Antibody designs against a Marinobacterium monooxygenase family protein

The target was an antibiotic biosynthesis monooxygenase family protein from Marinobacterium, possibly a single domain of it. The site consisted mostly of loops, with adjoining helix and strand residues, and mixed charged side chains with methionine, threonine and proline.

Target sequence: MYARHLTFRSTPDNRPEIEAFAGEVYAFFQTLDGFVSVVFGVSEDETEYGSFSLWDTREAAENAGRRAGEEIATRHKRVMMTKAEVKYFEAFSPAQLNRRD

Starting antibody Fv: VH: QVQLQESGPGLVKPSETLSLTCSISGVSIDDFQWSWIRQSPGKGLEWIGYINFNKYTEYNPSLKSRLTISVDTSKNQFSLKITSVTAADTAVYYCASLGFIRDKLRNYWGQGTPVTVSS VL: EIVLTQSPATLSVSPGGRASLSCRASQSISNALSWYQQKPGQAPRLVIYGGSKLATDISPRFSGSRSGTDFNLTISRMQSGDFAVYFCQQSFNDHRTFGQGTKLEIK

Predicted structure:
Amino acid sequence: MYARHLTFRSTPDNRPEIEAFAGEVYAFFQTLDGFVSVVFGVSEDETEYGSFSLWDTREAAENAGRRAGEEIATRHKRVMMTKAEVKYFEAFSPAQLNRRD
Amino acid sequence: QVQLQESGPGLVKPSETLSLTCSISGVSIDDFQWSWIRQSPGKGLEWIGYINFNKYTEYNPSLKSRLTISVDTSKNQFSLKITSVTAADTAVYYCASLGFIRDKLRNYWGQGTPVTVSS
Amino acid sequence: EIVLTQSPATLSVSPGGRASLSCRASQSISNALSWYQQKPGQAPRLVIYGGSKLATDISPRFSGSRSGTDFNLTISRMQSGDFAVYFCQQSFNDHRTFGQGTKLEIK
Repeated sequence: MYARHLTFRSTPDNRPEIEAFAGEVYAFFQTLDGFVSVVFGVSEDETEYGSFSLWDTREAAENAGRRAGEEIATRHKRVMMTKAEVKYFEAFSPAQLNRRD
Repeated sequence: QVQLQESGPGLVKPSETLSLTCSISGVSIDDFQWSWIRQSPGKGLEWIGYINFNKYTEYNPSLKSRLTISVDTSKNQFSLKITSVTAADTAVYYCASLGFIRDKLRNYWGQGTPVTVSS
Repeated sequence: EIVLTQSPATLSVSPGGRASLSCRASQSISNALSWYQQKPGQAPRLVIYGGSKLATDISPRFSGSRSGTDFNLTISRMQSGDFAVYFCQQSFNDHRTFGQGTKLEIK
């Protein structure tokens, strides 16, 4: 499994549109093969927003990122004050998570 | 140091085009949101419009049909045009910026340039 | 159009005192409100953004708050540099607007 971490900067006044944008991304991710889960977040001062998504494969994560960028993010240019930063992580599970305790 | 400086004619005839340029130093125009604002005794502060680093623009609806904001990346400048001006367009015009430097939100303004619309 | 109504038009405060300025929005704007300070002959300066967030390099004597569509700017322990005109600005939609201003003057 692979994790995809995306972040960008904005301001508190854009938060309602950014939350709607996240809803669109979530609905889109649910239609894609290899989607596992996603969490959306915001910094305490509401100037940094991001997502942490899990995928079966790196290829699935990269495809999801490219398509969301082309099909959804282009309709939300208003709220992005920086370019998105994206990182990919190979997911691993500590032994505690693999145990059913 | 981030600095913004407005330039352009201080006097414009009615029905002509008001053209202003904002020159930017200390930061790249590709990194910030860039705005035009004007201030007059009769209307106070009035937002005109802005352009983001990604070329997204928003314009004041009451001015939109007469209004152009554009960017010249090679000169690190952005500009304002208002066509078909009247006395109501007489104001002090400011350029301003909003963006992040070292993860801190920063807001910078030019000194302002007075523009009079008169015969 | 979203109208911002500031009150009072003028507020007189003694040095060292406390000022409270009001801005009421004509509709819900969430936290999309900023406060600007303007001294004579100068451009405005951002003081508060996001309803309550202190702008960079602004004294924590300034604070912003919201109750529904009512926003307040509070300045404690007034200093000589705090006497100015204050404007609120909304950025909730694509048509940003300013309030008409509150002049904060020495009593």

Heavy and light chain residues carry the prefixes H: and L: and are numbered sequentially along each chain; unprefixed residues belong to the target. All structures and binding effects were computed, with a model scoring each interface, and none was measured. Each design was built on and compared with the baseline, the best design up to that point.

The first design put leucine in place of H:Phe53, which lay against Met81, Thr82 and Lys83, and arginine in place of L:Lys53, which formed a salt bridge with Glu46. It ranked lower than the starting antibody. Arginine kept the bridge and reached Glu44 and Asp45, but leucine lost Lys83. The smaller side chain may have covered this stretch less well, although the two effects could not be separated.

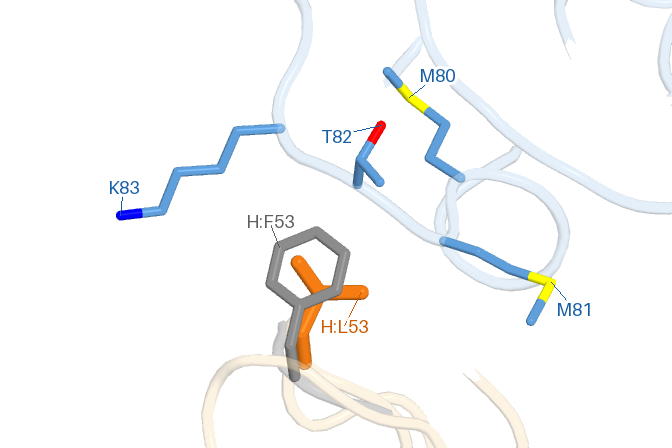
Leucine in place of H:Phe53 near Met81, Thr82 and Lys83, with the old side chain gray, the new one orange and target residues blue. Dashes in these pictures mark polar contacts in a single prediction; the description keeps to bonds found in a majority of the models.

Phenylalanine was next tried in place of L:Asp94, a CDR-L3 residue that only grazed Arg78. The modelled interaction got weaker. The ring settled against Thr11 and Met81, but those contacts perhaps failed to repay the cost of fitting a bulky group there.

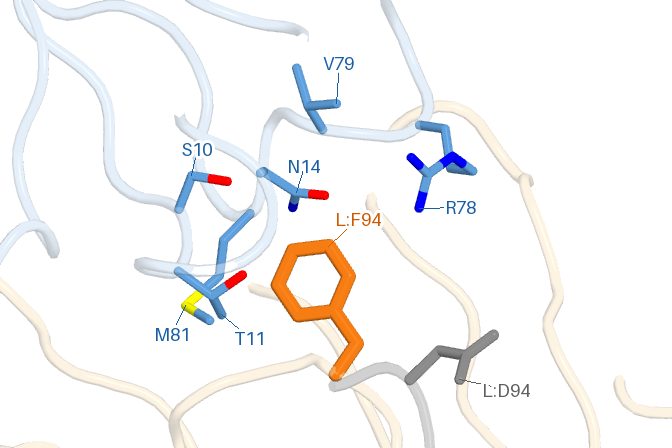
Phenylalanine in place of L:Asp94 near Thr11, Arg78 and Met81, with the old binder laid onto the new pose.

Another design combined phenylalanine in place of H:Tyr56, valine in place of H:Phe100 and alanine in place of L:Gly50. The tyrosine had rested on Lys77 and Arg78, the phenylalanine on Arg9, Thr47 and Met81, and the glycine had just brushed Pro12. The combination was computed to be strongly unfavorable. The model could not place the antibody reliably, so no new contacts could be read. Losing the broad CDR-H3 ring was one plausible cause.

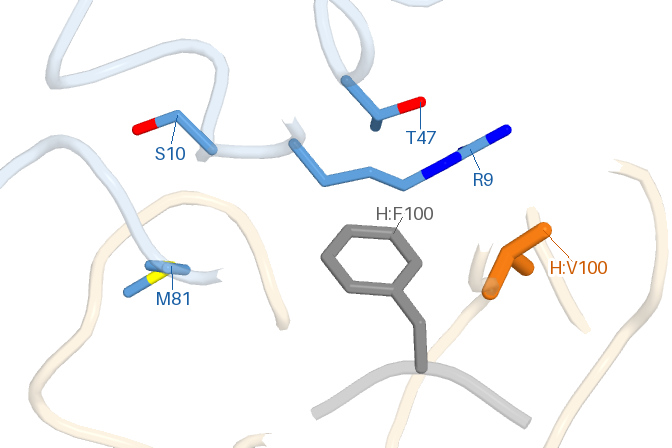
Valine in place of H:Phe100, with Arg9, Ser10, Thr47 and Met81.

Phenylalanine in place of H:Tyr56 was then paired with alanine in place of H:Glu58, whose side chain lay against Arg78. The ranking hardly moved, and the baseline stayed. Phenylalanine still covered Lys77 and Arg78, while alanine made no lasting contact. The tyrosine hydroxyl and the glutamate therefore seemed dispensable in this setting.

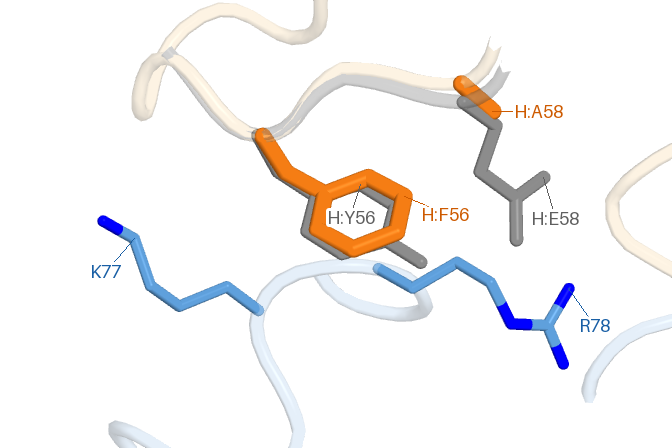
Phenylalanine in place of H:Tyr56 and alanine in place of H:Glu58, beside Lys77 and Arg78.

Serine in place of L:Asn93 altered a CDR-L3 residue at the fringe of Arg78. This design was level with the baseline by the score and was not kept. Serine touched Arg78 just as lightly, as might be expected for a peripheral exchange of small polar residues.

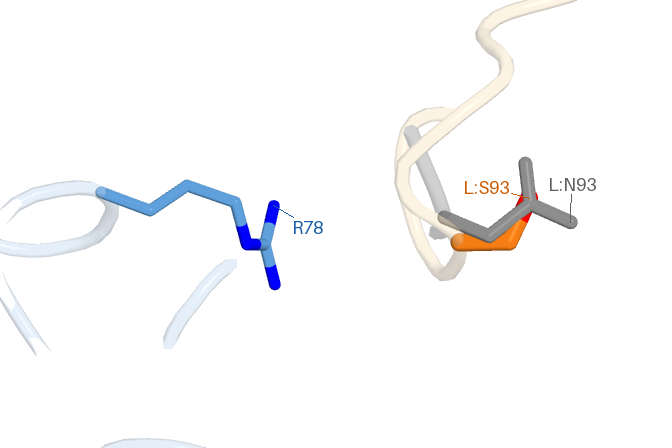
Serine in place of L:Asn93, near Arg78.

In CDR-H3, leucine in place of H:Phe100 came with tyrosine in place of H:Asp103. These removed the ring over Arg9, Thr47 and Met81 and a salt bridge to Arg9. Predicted binding was about the same, and neither replacement was retained. Neither new residue held a steady contact; the antibody shifted, bringing L:Phe92 onto Pro12 and Asp13. The new arrangement may have offset the losses, so this said little about what the original pose could tolerate.

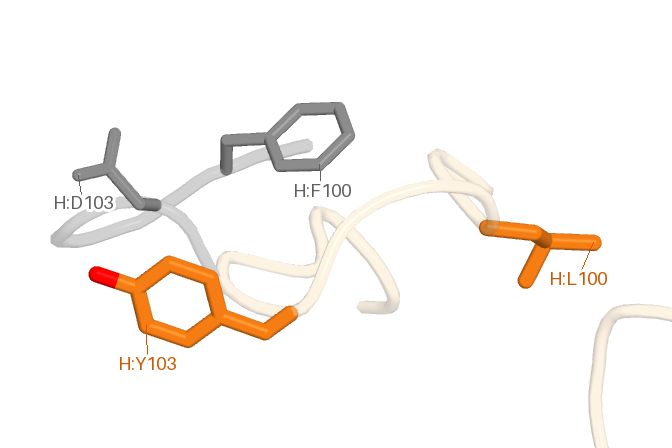
Leucine in place of H:Phe100 and tyrosine in place of H:Asp103, with the old binder laid onto the new pose and no target residue near enough to draw.

Methionine was introduced in place of L:Ala55, a CDR-L2 residue with no regular target contact. The design ranked higher and became the baseline. Methionine also stayed clear of the target, although H:Phe100 gained a contact with Ser10. An indirect effect on loop packing was possible, but the contacts did not explain the gain.

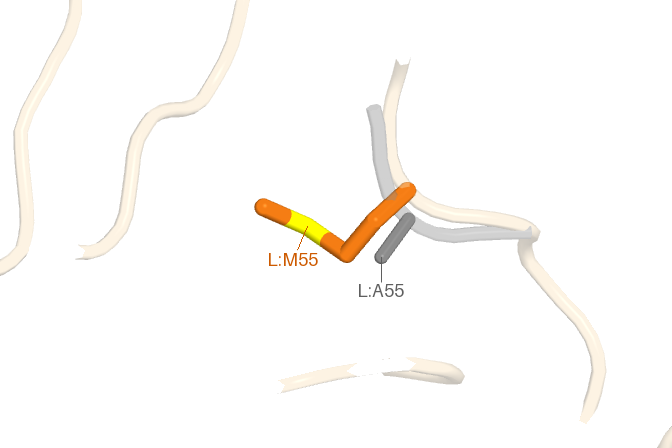
Methionine in place of L:Ala55, with no target residue near enough to draw.

Arginine in place of L:Lys53 was then tested alone, where lysine lay against Asp45 and paired with Glu46. The replacement was computed to be roughly neutral and was set aside. Arginine preserved both contacts and added hydrogen bonds to the backbone of Glu44 and Asp45. Either positive side chain apparently suited this acidic loop, which made the leucine the likelier liability in the first design.

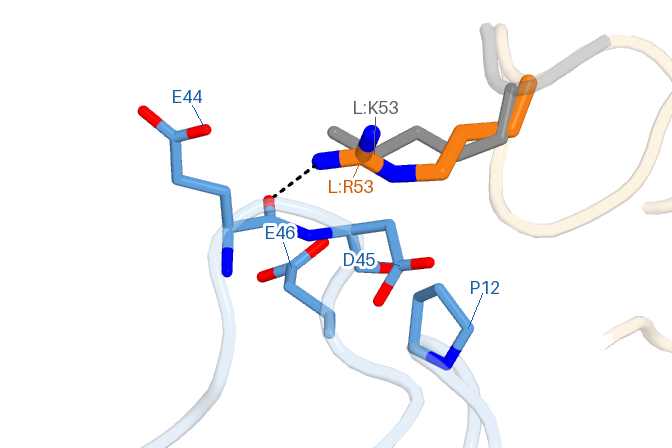
Arginine in place of L:Lys53, with Glu44, Asp45 and Glu46.

The following design combined arginine in place of L:Lys53, arginine in place of L:Ser91 and serine in place of L:Asn93. The lysine had engaged Asp45 and Glu46, L:Ser91 had hydrogen-bonded to Asp13, and the asparagine had skimmed Glu17 and Arg78. The modelled interaction got stronger, and all three entered the baseline. L:Arg91 formed a salt bridge with Asp13, L:Arg53 kept its hold on the acidic loop, and L:Ser93 remained marginal. Since the other two replacements had each been neutral alone, the new charge pair was a reasonable explanation, though it was never isolated.

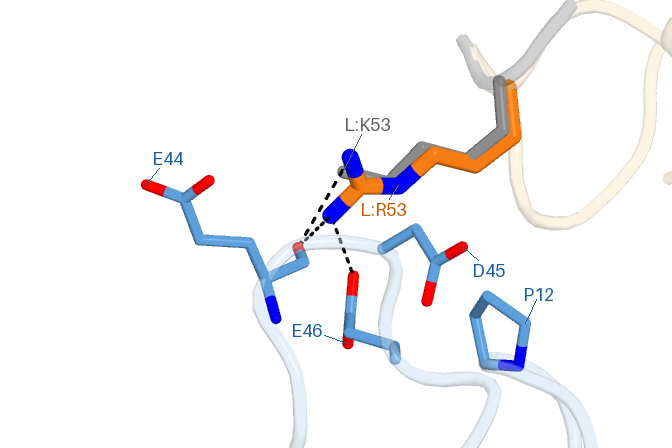
Arginine in place of L:Lys53, with Pro12, Glu44, Asp45 and Glu46.

Asparagine in place of L:Ala32 enlarged a CDR-L1 residue that sat against Asp13. The antibody was predicted to bind more weakly. Asparagine kept the contact and added a hydrogen bond to the Asp13 backbone, but crowding or the cost of stripping water from its amide may have outweighed that bond.

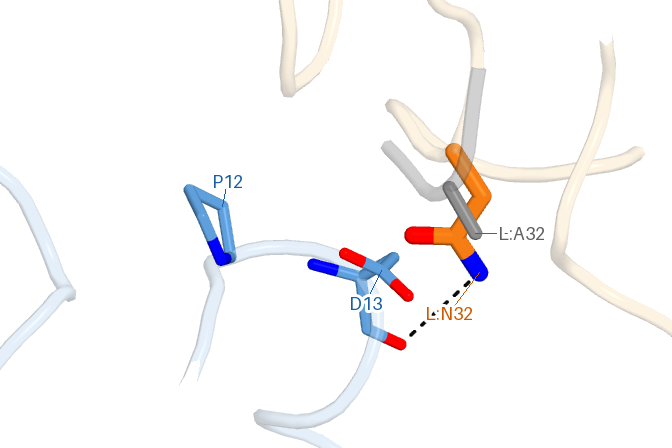
Asparagine in place of L:Ala32, beside Pro12 and Asp13.

Arginine in place of H:Phe100 was combined with leucine in place of L:Phe92. The heavy chain ring now spanned Arg9, Ser10, Thr47 and Met81, whereas the light chain ring scarcely reached Arg78. This design was far inferior by the score. No dependable binding arrangement emerged. A positive charge beside Arg9, where a nonpolar ring had been, was a plausible problem, but the leucine could also have contributed.

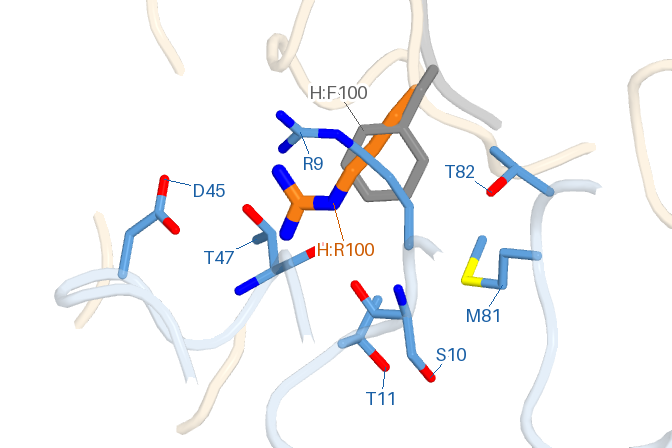
Arginine in place of H:Phe100 near Arg9, Ser10, Thr47 and Met81, with the variant laid onto the earlier design's pose.

Isoleucine in place of H:Asn52 changed a CDR-H2 residue that hydrogen-bonded to the Met80 backbone. The ranking fell sharply. Isoleucine leaned on Arg78 instead, while H:Tyr56 lost Lys77 and H:Glu58 lost the salt bridge it had by then formed with Arg78. A branched nonpolar side chain cannot satisfy backbone polar groups, and it probably displaced its neighbors too.

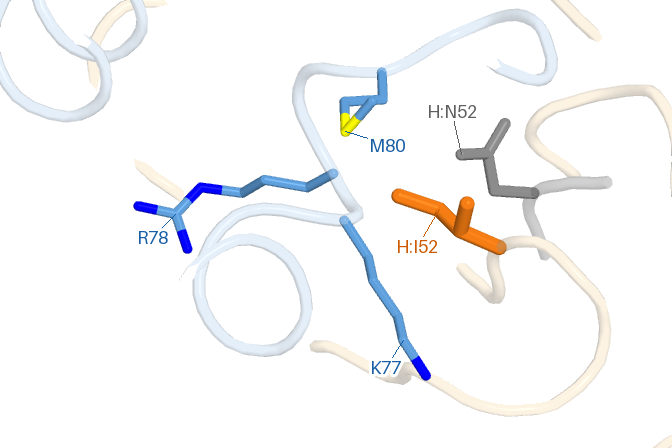
Isoleucine in place of H:Asn52, with Lys77, Arg78 and Met80.

Leucine in place of H:Phe53 returned alongside aspartate in place of H:Glu58 and lysine in place of H:Asp103. The old residues had, respectively, covered Met81 through Lys83, paired with Arg78 and paired with Arg9. The result was computed to be unfavorable. Leucine lost Lys83, the shorter aspartate no longer held Arg78, and lysine put a like charge beside Arg9 despite a backbone hydrogen bond to it. Any of these could have contributed.

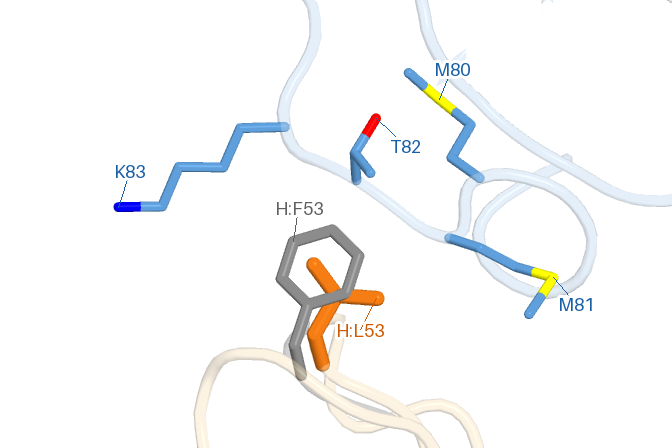
Leucine in place of H:Phe53, with Met80, Met81, Thr82 and Lys83.

Glutamine in place of H:Tyr56 removed the ring lying on Lys77 and Arg78. The modelled interaction got much weaker. Glutamine touched only Lys77; the hydrogen bonds from H:Asn52 and H:Asn54 to the target backbone disappeared, as did the H:Glu58 salt bridge. Given the earlier tolerance of phenylalanine, an aromatic face against these long, positively charged side chains appeared to steady the whole loop.

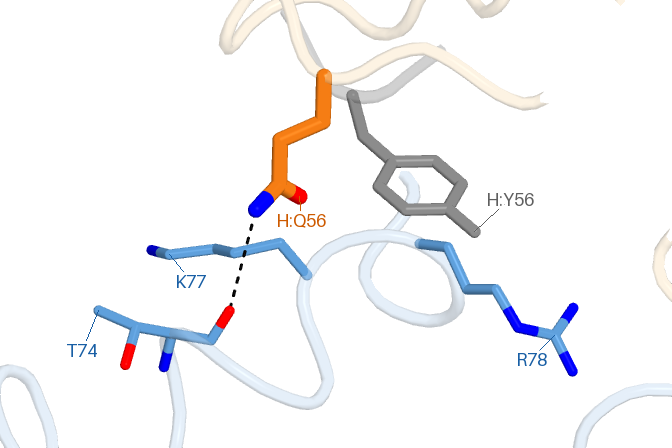
Glutamine in place of H:Tyr56, with Thr74, Lys77 and Arg78.

Glycine was tried in place of L:Asp94, which still made only glancing contact with Arg78. The design ranked about equally and was not adopted. Glycine remained marginal, H:Asn52 moved its hydrogen bond from the Met80 backbone to that of Arg78, and the H:Glu58 salt bridge was lost. This position apparently tolerated losing its side chain better than gaining a large ring.

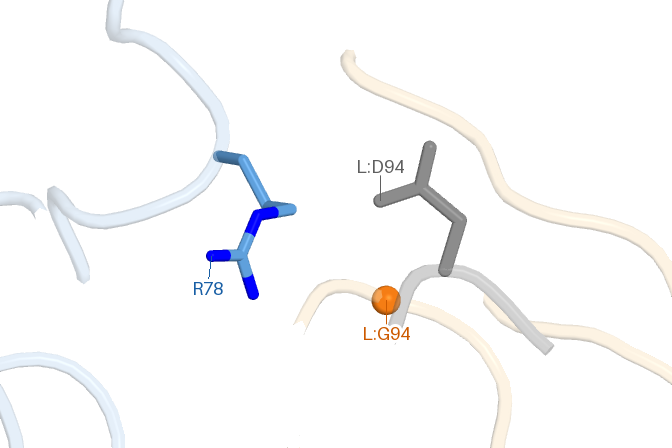
Glycine in place of L:Asp94, near Arg78.

Valine in place of L:Asn31 came with glutamate in place of L:Phe92; the old residues had lightly touched Asp13 and Arg78, respectively. The pair was superior by the score and joined the baseline. Valine nestled against Pro12 and Asp13, and L:Glu92 hydrogen-bonded to Arg78 through its own backbone. H:Phe100 also reached Thr82 and L:Tyr49 reached Thr11, although L:Arg91 no longer lay against Asp13. Nonpolar cover for the proline and an acidic group near Arg78 both made chemical sense, but neither was tested alone.

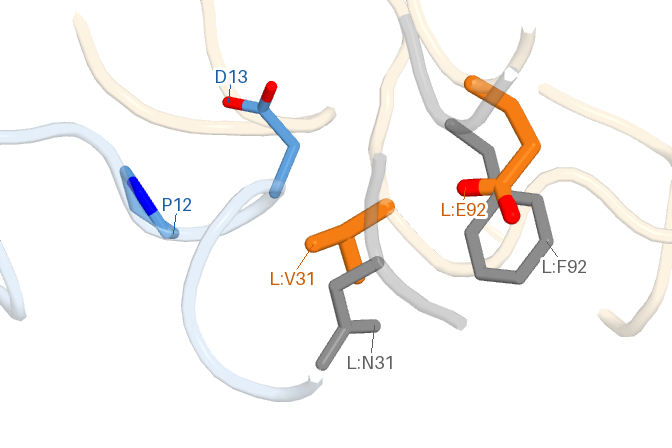
Valine in place of L:Asn31 and glutamate in place of L:Phe92, with Pro12 and Asp13.

Leucine in place of H:Phe53, over Met81 through Lys83, was next paired with glycine in place of H:Arg102, which had no stable target contact. This design was predicted to bind more weakly. Leucine again lost Lys83, and H:Asn52 lost its bond to Met80. Glycine made a backbone hydrogen bond to Arg9, while H:Asp103 packed less closely there. Poorer coverage by leucine or a looser CDR-H3 could have been responsible.

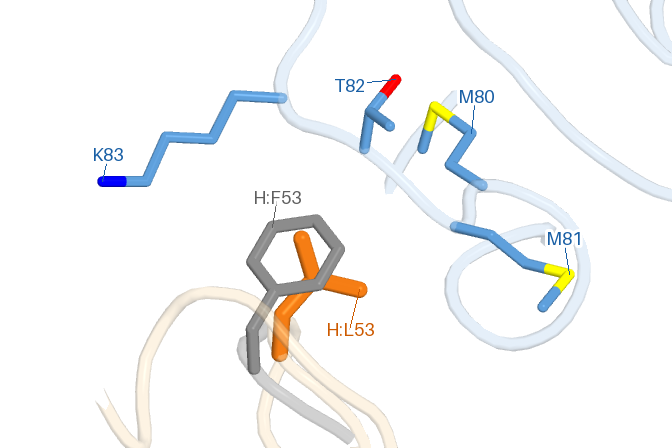
Leucine in place of H:Phe53, beside Met80, Met81, Thr82 and Lys83.

The same leucine in place of H:Phe53, again replacing the ring on Met81 through Lys83, was combined with aspartate in place of H:Asn107, a CDR-H3 residue without steady target contact. It ranked far lower. This time leucine retained Lys83, so losing that contact could not be the general explanation, and aspartate stayed off the target. H:Asn52 and H:Asn54 lost hydrogen bonds to Met80 and Lys77, but the contacts did not clearly account for so large a drop.

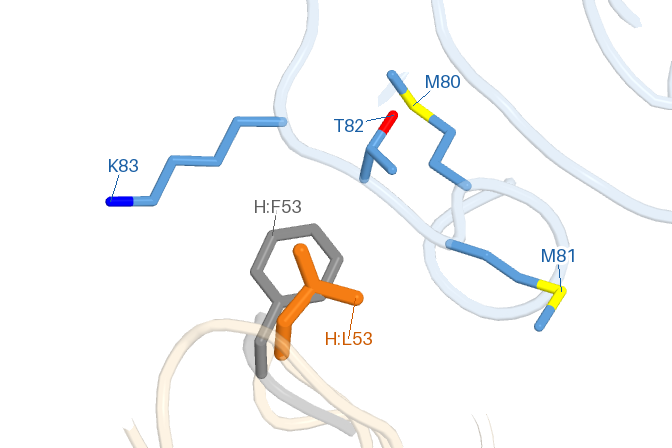
Leucine in place of H:Phe53, shown with Met80 through Lys83.

The best design overall was the one that introduced L:Val31 and L:Glu92, on top of L:Arg53, L:Met55, L:Arg91 and L:Ser93. It ranked far higher than the start, with a confidently predicted interface and an unchanged heavy chain.

Final sequence: VH: QVQLQESGPGLVKPSETLSLTCSISGVSIDDFQWSWIRQSPGKGLEWIGYINFNKYTEYNPSLKSRLTISVDTSKNQFSLKITSVTAADTAVYYCASLGFIRDKLRNYWGQGTPVTVSS VL: EIVLTQSPATLSVSPGGRASLSCRASQSISVALSWYQQKPGQAPRLVIYGGSRLMTDISPRFSGSRSGTDFNLTISRMQSGDFAVYFCQQRESDHRTFGQGTKLEIK

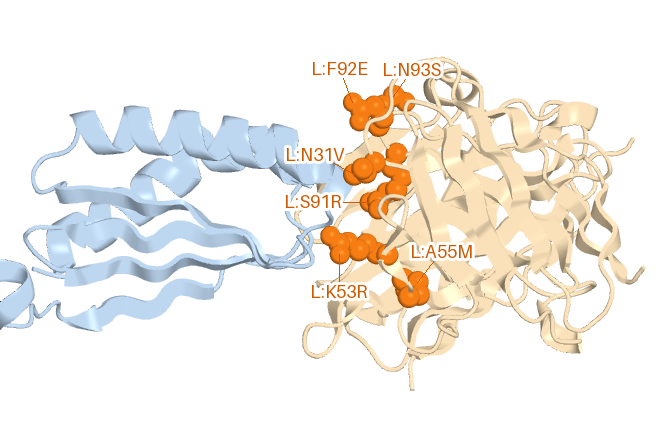
The final complex, with the target pale blue, the binder pale orange and side chains that differ from the start as orange spheres.

The predictions favored a binder whose CDR-H2 held the stretch from Lys77 to Lys83, with an aromatic ring at H:56, phenylalanine at H:53 and asparagines at H:52 and H:54 bonding to the target backbone. In CDR-H3, H:Leu98 and H:Phe100 covered Met81, with the ring extending to Arg9, and H:Asp103 paired with that arginine. The H:Glu58 salt bridge to Arg78 seemed less essential.

On the light chain, the predictions favored a small residue at L:32, L:Tyr49 against Pro12 and a positive side chain at L:53 facing Glu46. Methionine at L:55 helped without touching the target. Valine at L:31, arginine at L:91 and glutamate at L:92 were favored only within combinations, and in the final model the latter two held Arg78 through their backbones.

The replacements to avoid, by these predictions, were isoleucine at H:52, glutamine at H:56, asparagine at L:32 and phenylalanine at L:94. Leucine at H:53, valine or arginine at H:100 and lysine at H:103 were also suspect, though never tested alone. An added contact or hydrogen bond did not by itself make predicted binding tighter.